# Reading the interface of a minibinder for a heavy-metal-associated domain

The starting design is a 93-residue minibinder with three helices, set against a heavy-metal-associated domain-containing protein from Succinimonas. The target sequence may represent just one domain of that protein.

Target sequence: MRCRFRIVGIDCPLCSLALARSLSGLKELSAVKMPFLGNTVDIETGLSPEELGKLLSGVSKRLHGQVEFIPLDPGEVRPV

Starting design: RPYVDFELIDEREFYKFIYKLDRRAGEGFSEEDYKDIIEFLEEYIKEYEEKAEEAEDEEERREYERSIRILRRIIRKIKEYYRRRFGGEYYEQ

All structures and outcomes here come from calculation, not experiment. Target residues are always marked "target", and the rest belong to the binder.

The binder's N-terminal loop runs along a target strand, with D5 making backbone hydrogen bonds to target V32 and M34. F6, I9, L71 and I74 gather around target F36. Helix 1 covers target P13 and L14, while helix 2 lies along the same target helix, where D36 forms a salt bridge with target R21.

Each round mutates the reference, meaning the best design so far, beginning with this one.

## Round 1: I9M, E13L, K16R, L41P

What happens when proline enters helix 2 alongside three other mutations?

Prediction: The set is strongly disfavored by the calculation. In the reference, L41 rests against target L17 and I9 against target F36, while E13 and K16 only graze the surface. The mutant cannot be placed reliably. Proline lacks a backbone amide hydrogen and may disrupt helix 2, though its effect is not isolated.

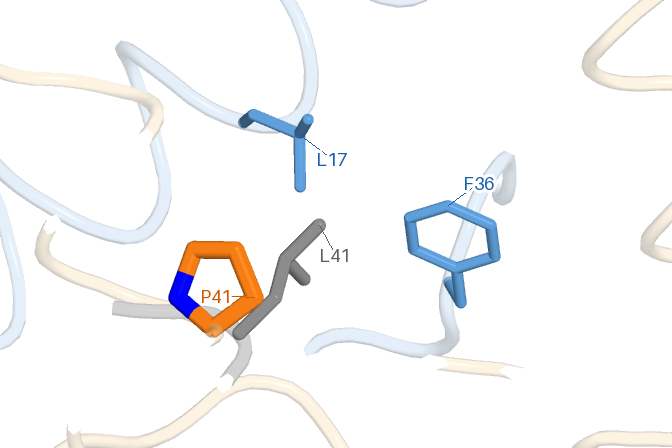
L41P near target L17 and F36, with the old side chain gray, the new one orange and target residues blue. In every panel, a dashed line is a polar contact in that particular model; a bond that most other predictions lack is treated as absent in the text.

## Round 2: F6W, F29M

How does the binder respond to a larger ring at position 6 and no ring at 29?

Prediction: The pair is predicted to be neutral, and the reference stays. W6 keeps the contacts with target A20 and F36 and adds target L17. M29 holds target L14 but gives up target C15 and A18. A gain and a loss may cancel, or both may matter little.

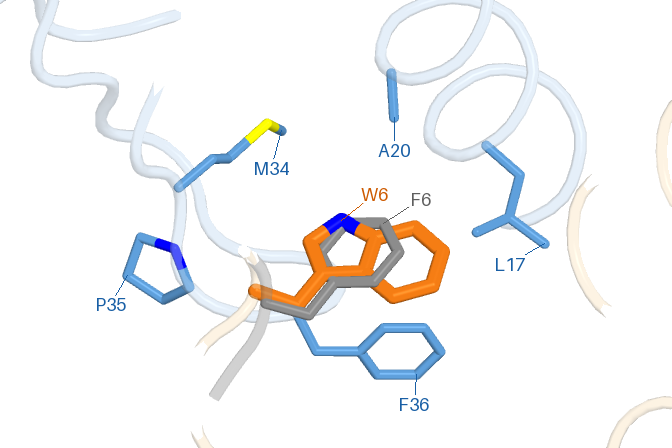
F6W among target L17, A20, M34, P35 and F36.

## Round 3: L21A, G28S

What follows from shortening a helix 1 leucine and replacing a loop glycine?

Prediction: These mutations are predicted to stabilize the complex, and both enter the reference. L21 lies against target P13 and L14, whereas A21 only brushes target P13. Position 28 loses a faint contact with target H64. The contacts alone do not explain the gain.

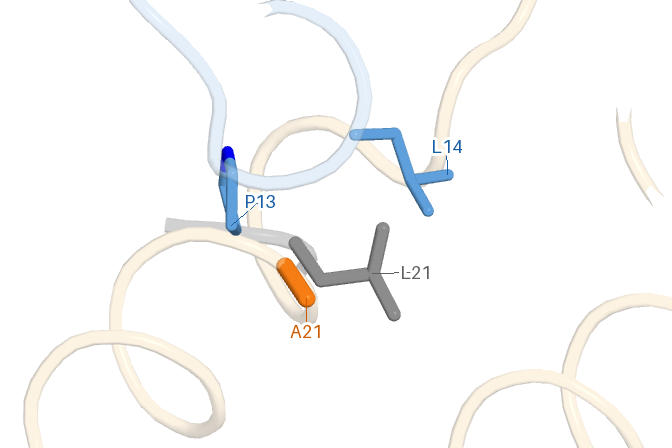
L21A beside target P13 and L14.

## Round 4: D5Q, E13T, R24Q, D36Y

What if four charged side chains become uncharged?

Prediction: The combination is predicted to be severely damaging. In the reference, D5 pairs with the target backbone, E13 meets target F36, R24 meets target D11, and D36 bridges to target R21. No dependable arrangement emerges for the mutant. Tyrosine cannot form that salt bridge, one possible cause among several.

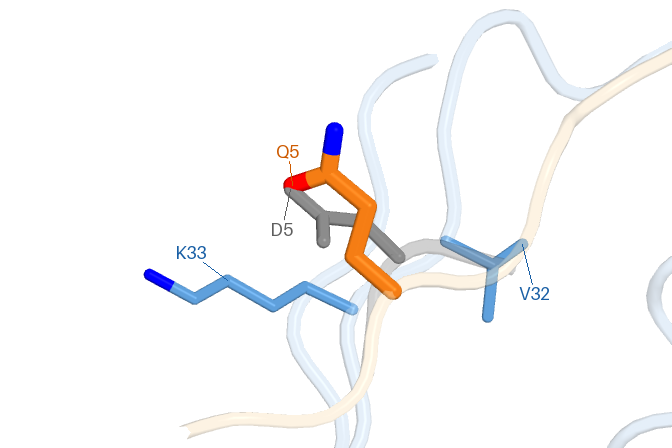
D5Q beside target V32 and K33.

## Round 5: Y3W, D5E, F6V, I74L

How do three N-terminal mutations fare together with a swap in helix 3?

Prediction: They are predicted to destabilize the complex greatly. Beforehand, Y3 skims target V32, D5 bonds to target V32 and M34, and both F6 and I74 touch target F36. The mutant's position is too uncertain to read contacts from. Valine may be too short to span target A20 and F36 as F6 does.

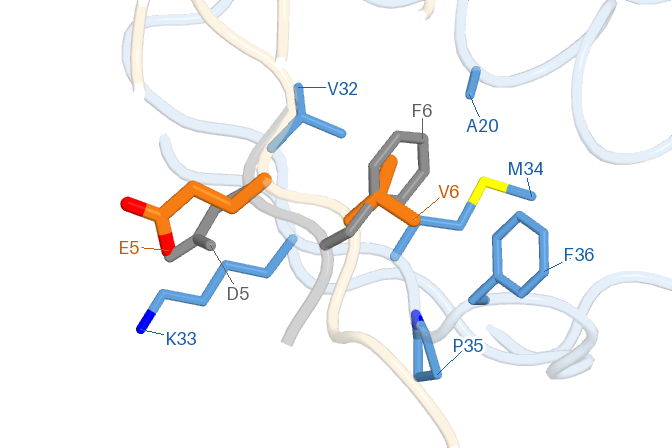
D5E and F6V with target A20 and the stretch from target V32 to F36.

## Round 6: Y3F, K20M, R24N, R73M

What comes of removing three positive charges and a tyrosine hydroxyl?

Prediction: The calculation favors this set, and all four mutations carry forward. Where K20 reaches only target P13, M20 also contacts target C12 and L37, so a flexible nonpolar chain plausibly suits this patch. Position 24 moves from target D11 to target C12, F3 stays marginal, and position 73 remains off the interface. Hydrogen bonds also appear from the V4 backbone to target S24 and from K16 to the backbone of target L37. No single mutation can claim the gain.

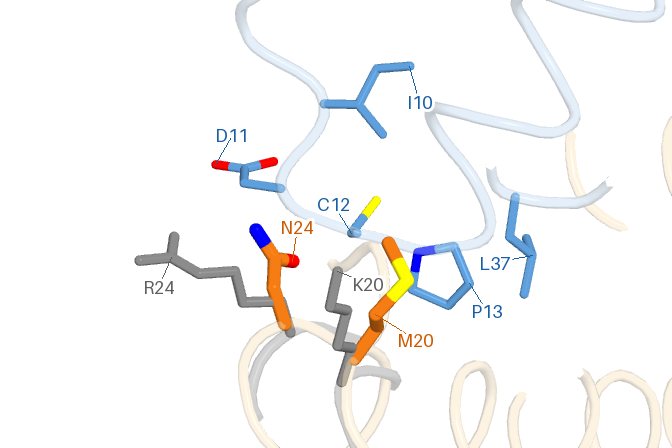
K20M and R24N near target D11, C12, P13 and L37.

## Round 7: N24S, A25R, L41E, Y44F

What is the effect of two loop mutations plus glutamate and phenylalanine in helix 2?

Prediction: This set is predicted to be highly deleterious. E41 keeps little of leucine's contact with target L17, S24 loosens from target C12, and positions 25 and 44 lose their faint contacts. The binder shifts, separating V4 from target L23 and L71 from target F36. A charge facing nonpolar target L17 is a likely contributor.

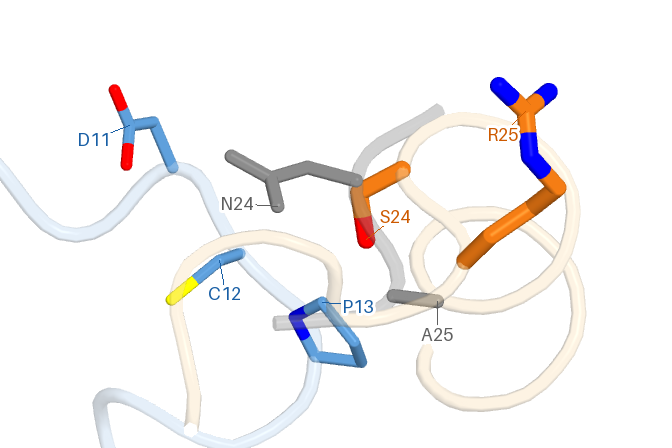
N24S and A25R near target D11, C12 and P13.

## Round 8: F6A, D36N

What happens with a methyl group at position 6 and an amide at 36?

Prediction: The pair is heavily disfavored by the calculation. A6 reaches neither target A20 nor target F36, and N36 loses the salt bridge to target R21. Hydrophobic packing and charge pairing disappear together, so their costs cannot be separated.

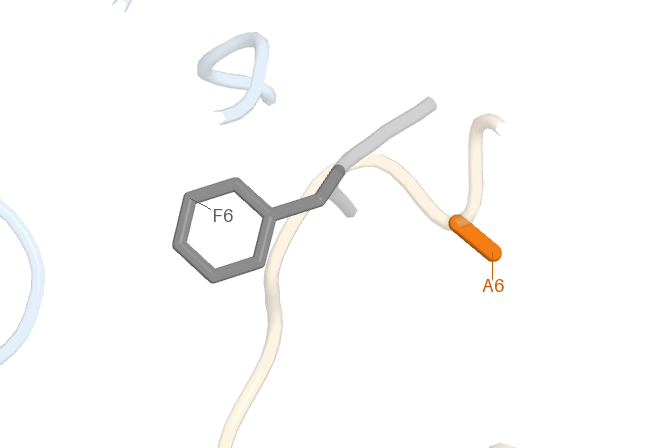
F6A, with the old binder laid onto the new pose and no target residue close enough to draw.

## Round 9: F6L, D36E

How do leucine and glutamate fare at those same positions?

Prediction: They are predicted to destabilize the complex. E36 preserves the salt bridge to target R21. L6 touches target F36 and gains a backbone hydrogen bond to it, but misses target A20, and V4 loses its bond to target S24. Leucine's shorter reach may be responsible.

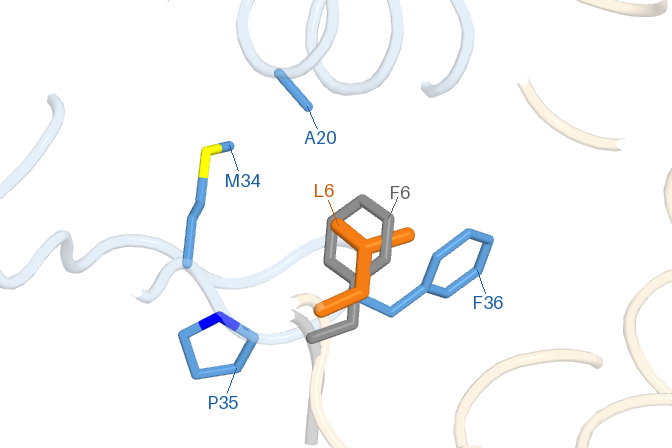
F6L with target A20, M34, P35 and F36.

## Round 10: D5E, F6Y

What does a longer acid at position 5 do alongside a hydroxyl on the neighboring ring?

Prediction: The result is predicted to be deleterious. E5 retains the backbone bonds to target V32 and M34. Y6 keeps target A20 and F36 and adds target M34 and P35, so more contact is not automatically better. Burying the hydroxyl could carry a cost, but the contacts leave the cause open.

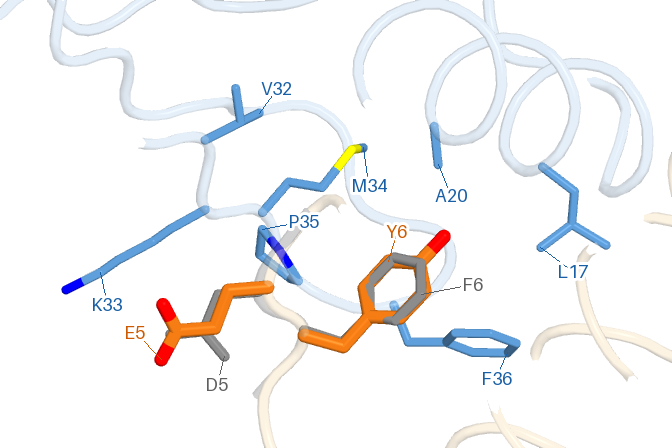
F6Y and D5E near target A20, V32, K33, M34, P35 and F36.

## Round 11: D5F, F29M

What if position 5 gains a ring while position 29 gives one up?

Prediction: The calculation disfavors the exchange. F5 maintains the backbone pairing but leaves target K33, whose positive charge probably suits aspartate better. M29 touches target L14 and C15 without reaching target A18, and V4's bond to target S24 disappears. F29M also belongs to round 2's neutral pair, which casts some suspicion on D5F.

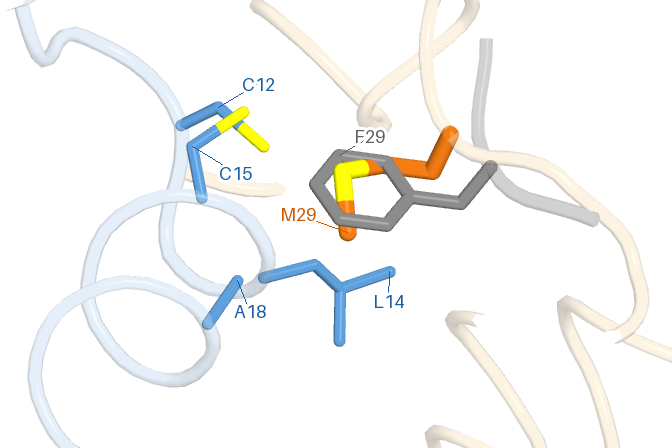
F29M beside target C12, L14, C15 and A18.

## Round 12: E7I, F40L

How does the interface take branched nonpolar side chains at positions 7 and 40?

Prediction: Together they are predicted to be very damaging. I7 trades contact with target P35 for target K33 and M34, including a backbone bond to the latter. L40 keeps target R21 but loses target A20, and V4 no longer bonds to target S24. Leucine may cover this helix face less well than a broad ring, although E7I could also contribute.

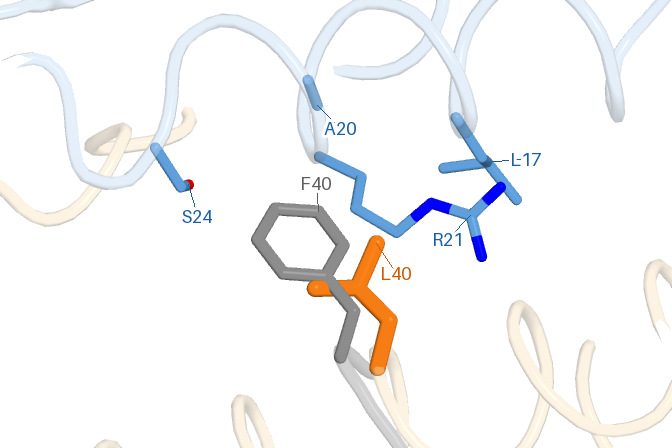
F40L facing target L17, A20, R21 and S24.

## Round 13: I9F, K16R, M20Q, F40Y

What results from larger residues at 9 and 16 and more polar ones at 20 and 40?

Prediction: The four are predicted to destabilize the complex sharply. F9 still meets target F36, but L71 no longer does. R16 keeps the hydrogen bond to target L37 without lysine's packing, and Q20 retains only target P13. Y40 adds a hydrogen bond to the backbone of target A20, which apparently does not repay the lost nonpolar contacts.

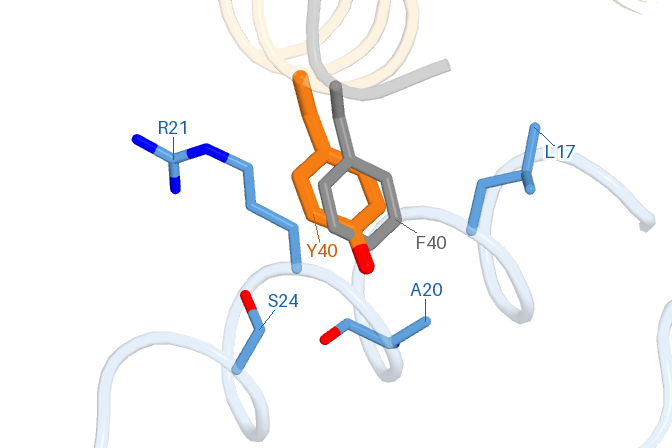
F40Y facing target L17, A20, R21 and S24.

## Round 14: R1G, E7G

What happens when two charged residues in the N-terminal loop become glycine?

Prediction: The pair is predicted to be beneficial and joins the reference. R1 only grazes target S24, whereas G1 forms a backbone hydrogen bond with it. G7 lets go of target P35 and V4 loses its bond to target S24, but P2 settles against target S24 and V32, and F6 gains a backbone bond to target F36. Glycine's conformational freedom may let the loop fit more closely.

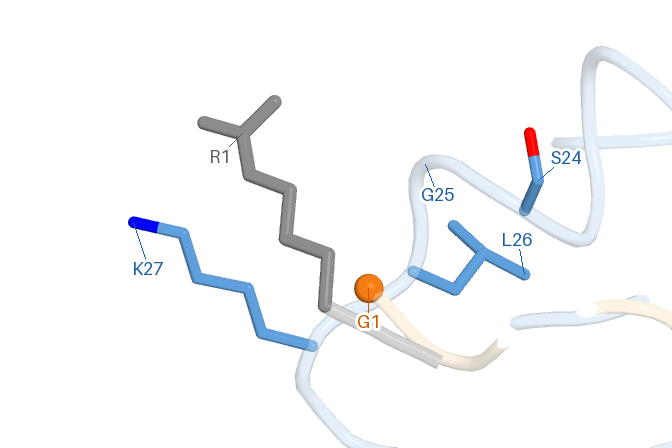
R1G near target S24, G25, L26 and K27.

## Round 15: K35L, D36E

What do a leucine and a longer acid do side by side in helix 2?

Prediction: They are predicted to be tolerated, with no clear gain, so the reference stands. Position 35 has no lasting contact with the target in either form. E36 maintains the salt bridge to target R21, suggesting that either acid can serve.

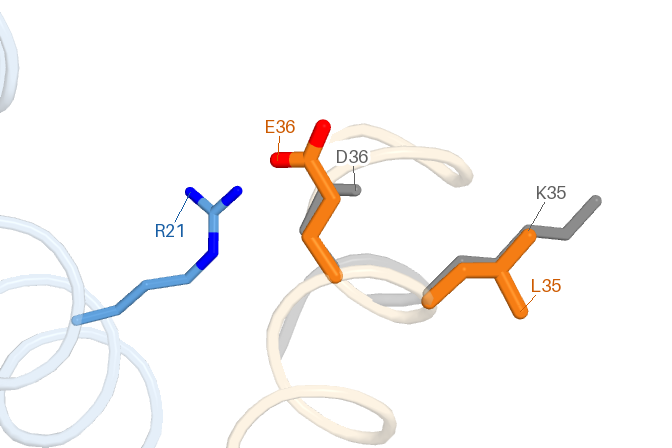
D36E and K35L with target R21.

## Round 16: F6L, D36E

How does this pair behave now that the loop carries two glycines?

Prediction: It is again disfavored by the calculation. L6 keeps its contact and backbone bond with target F36 but loses target A20, while L71 parts from target F36. E36 touches target R21, this time without a salt bridge. Given round 15, F6L is the likelier cause.

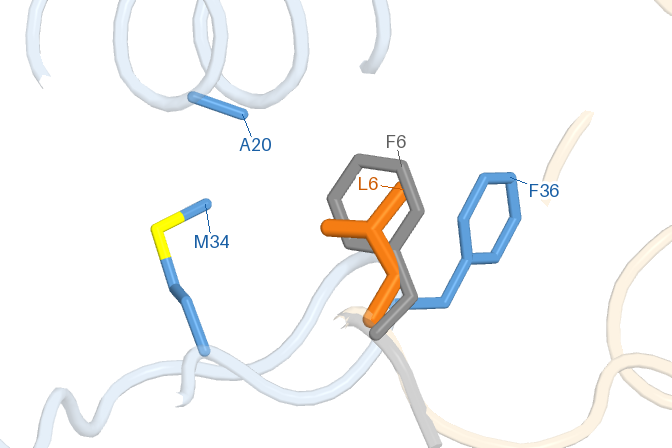
F6L beside target A20, M34 and F36.

## Round 17: G1S, F6L, Y82A, E92K

What if leucine at position 6 comes with an N-terminal serine and two distant mutations?

Prediction: This combination is predicted to be deleterious. S1 lacks glycine's backbone bond to target S24, and L6 again misses target A20. P2 also loses target V32, and V4 loses target A20. Positions 82 and 92 stay off the interface, so the N-terminal mutations are the more plausible explanation.

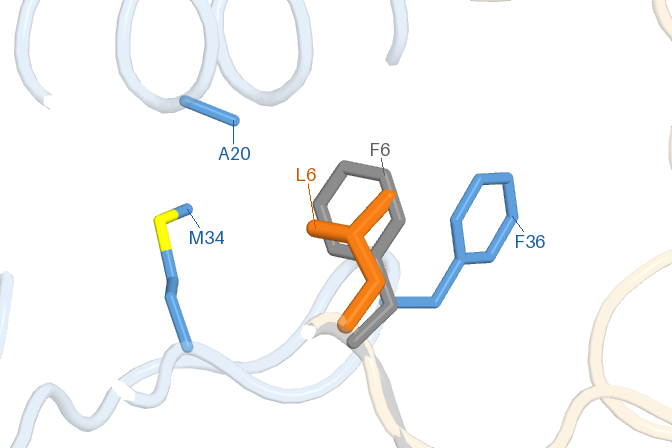
F6L with target A20, M34 and F36.

## The final design

The best design is the reference from round 14, carrying R1G, Y3F, E7G, K20M, L21A, R24N, G28S and R73M. The calculation strongly favors it over the start and models its interface with confidence.

Final sequence: GPFVDFGLIDEREFYKFIYMADRNAGESFSEEDYKDIIEFLEEYIKEYEEKAEEAEDEEERREYERSIRILRMIIRKIKEYYRRRFGGEYYEQ

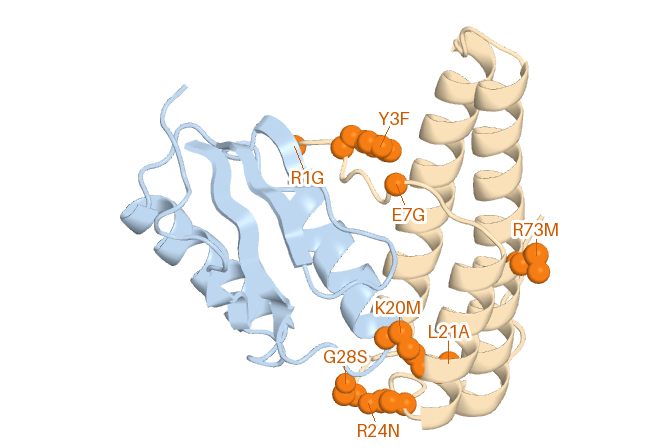
The final complex, with the target pale blue, the binder pale orange and side chains that differ from the start as orange spheres.

## What this target wants from a binder

The predictions favor an N-terminal loop that bonds backbone to backbone with target S24, V32, M34 and F36. Glycines at 1 and 7 suit it as a pair, with aspartate at 5 beside target K33. Position 6 prefers a large hydrophobic ring spanning target A20 and F36: phenylalanine, or possibly tryptophan.

Around the target helix, the favored designs use F40 against target A20 and R21, L41 against target L17, and an acid at 36 for target R21. Methionine at 20 covers target C12, P13 and L37, next to a small alanine at 21. F29, Y34, I37 and I78 surround target L14, while I9, L71 and I74 help enclose target F36.

Because the mutations come in groups, advice on single positions remains an inference. The predictions argue against smaller side chains or tyrosine at 6, proline or glutamate at 41, leucine or tyrosine at 40, glutamine at 20, and losing the charge at 36. They favor keeping nonpolar coverage over trading it for an extra hydrogen bond.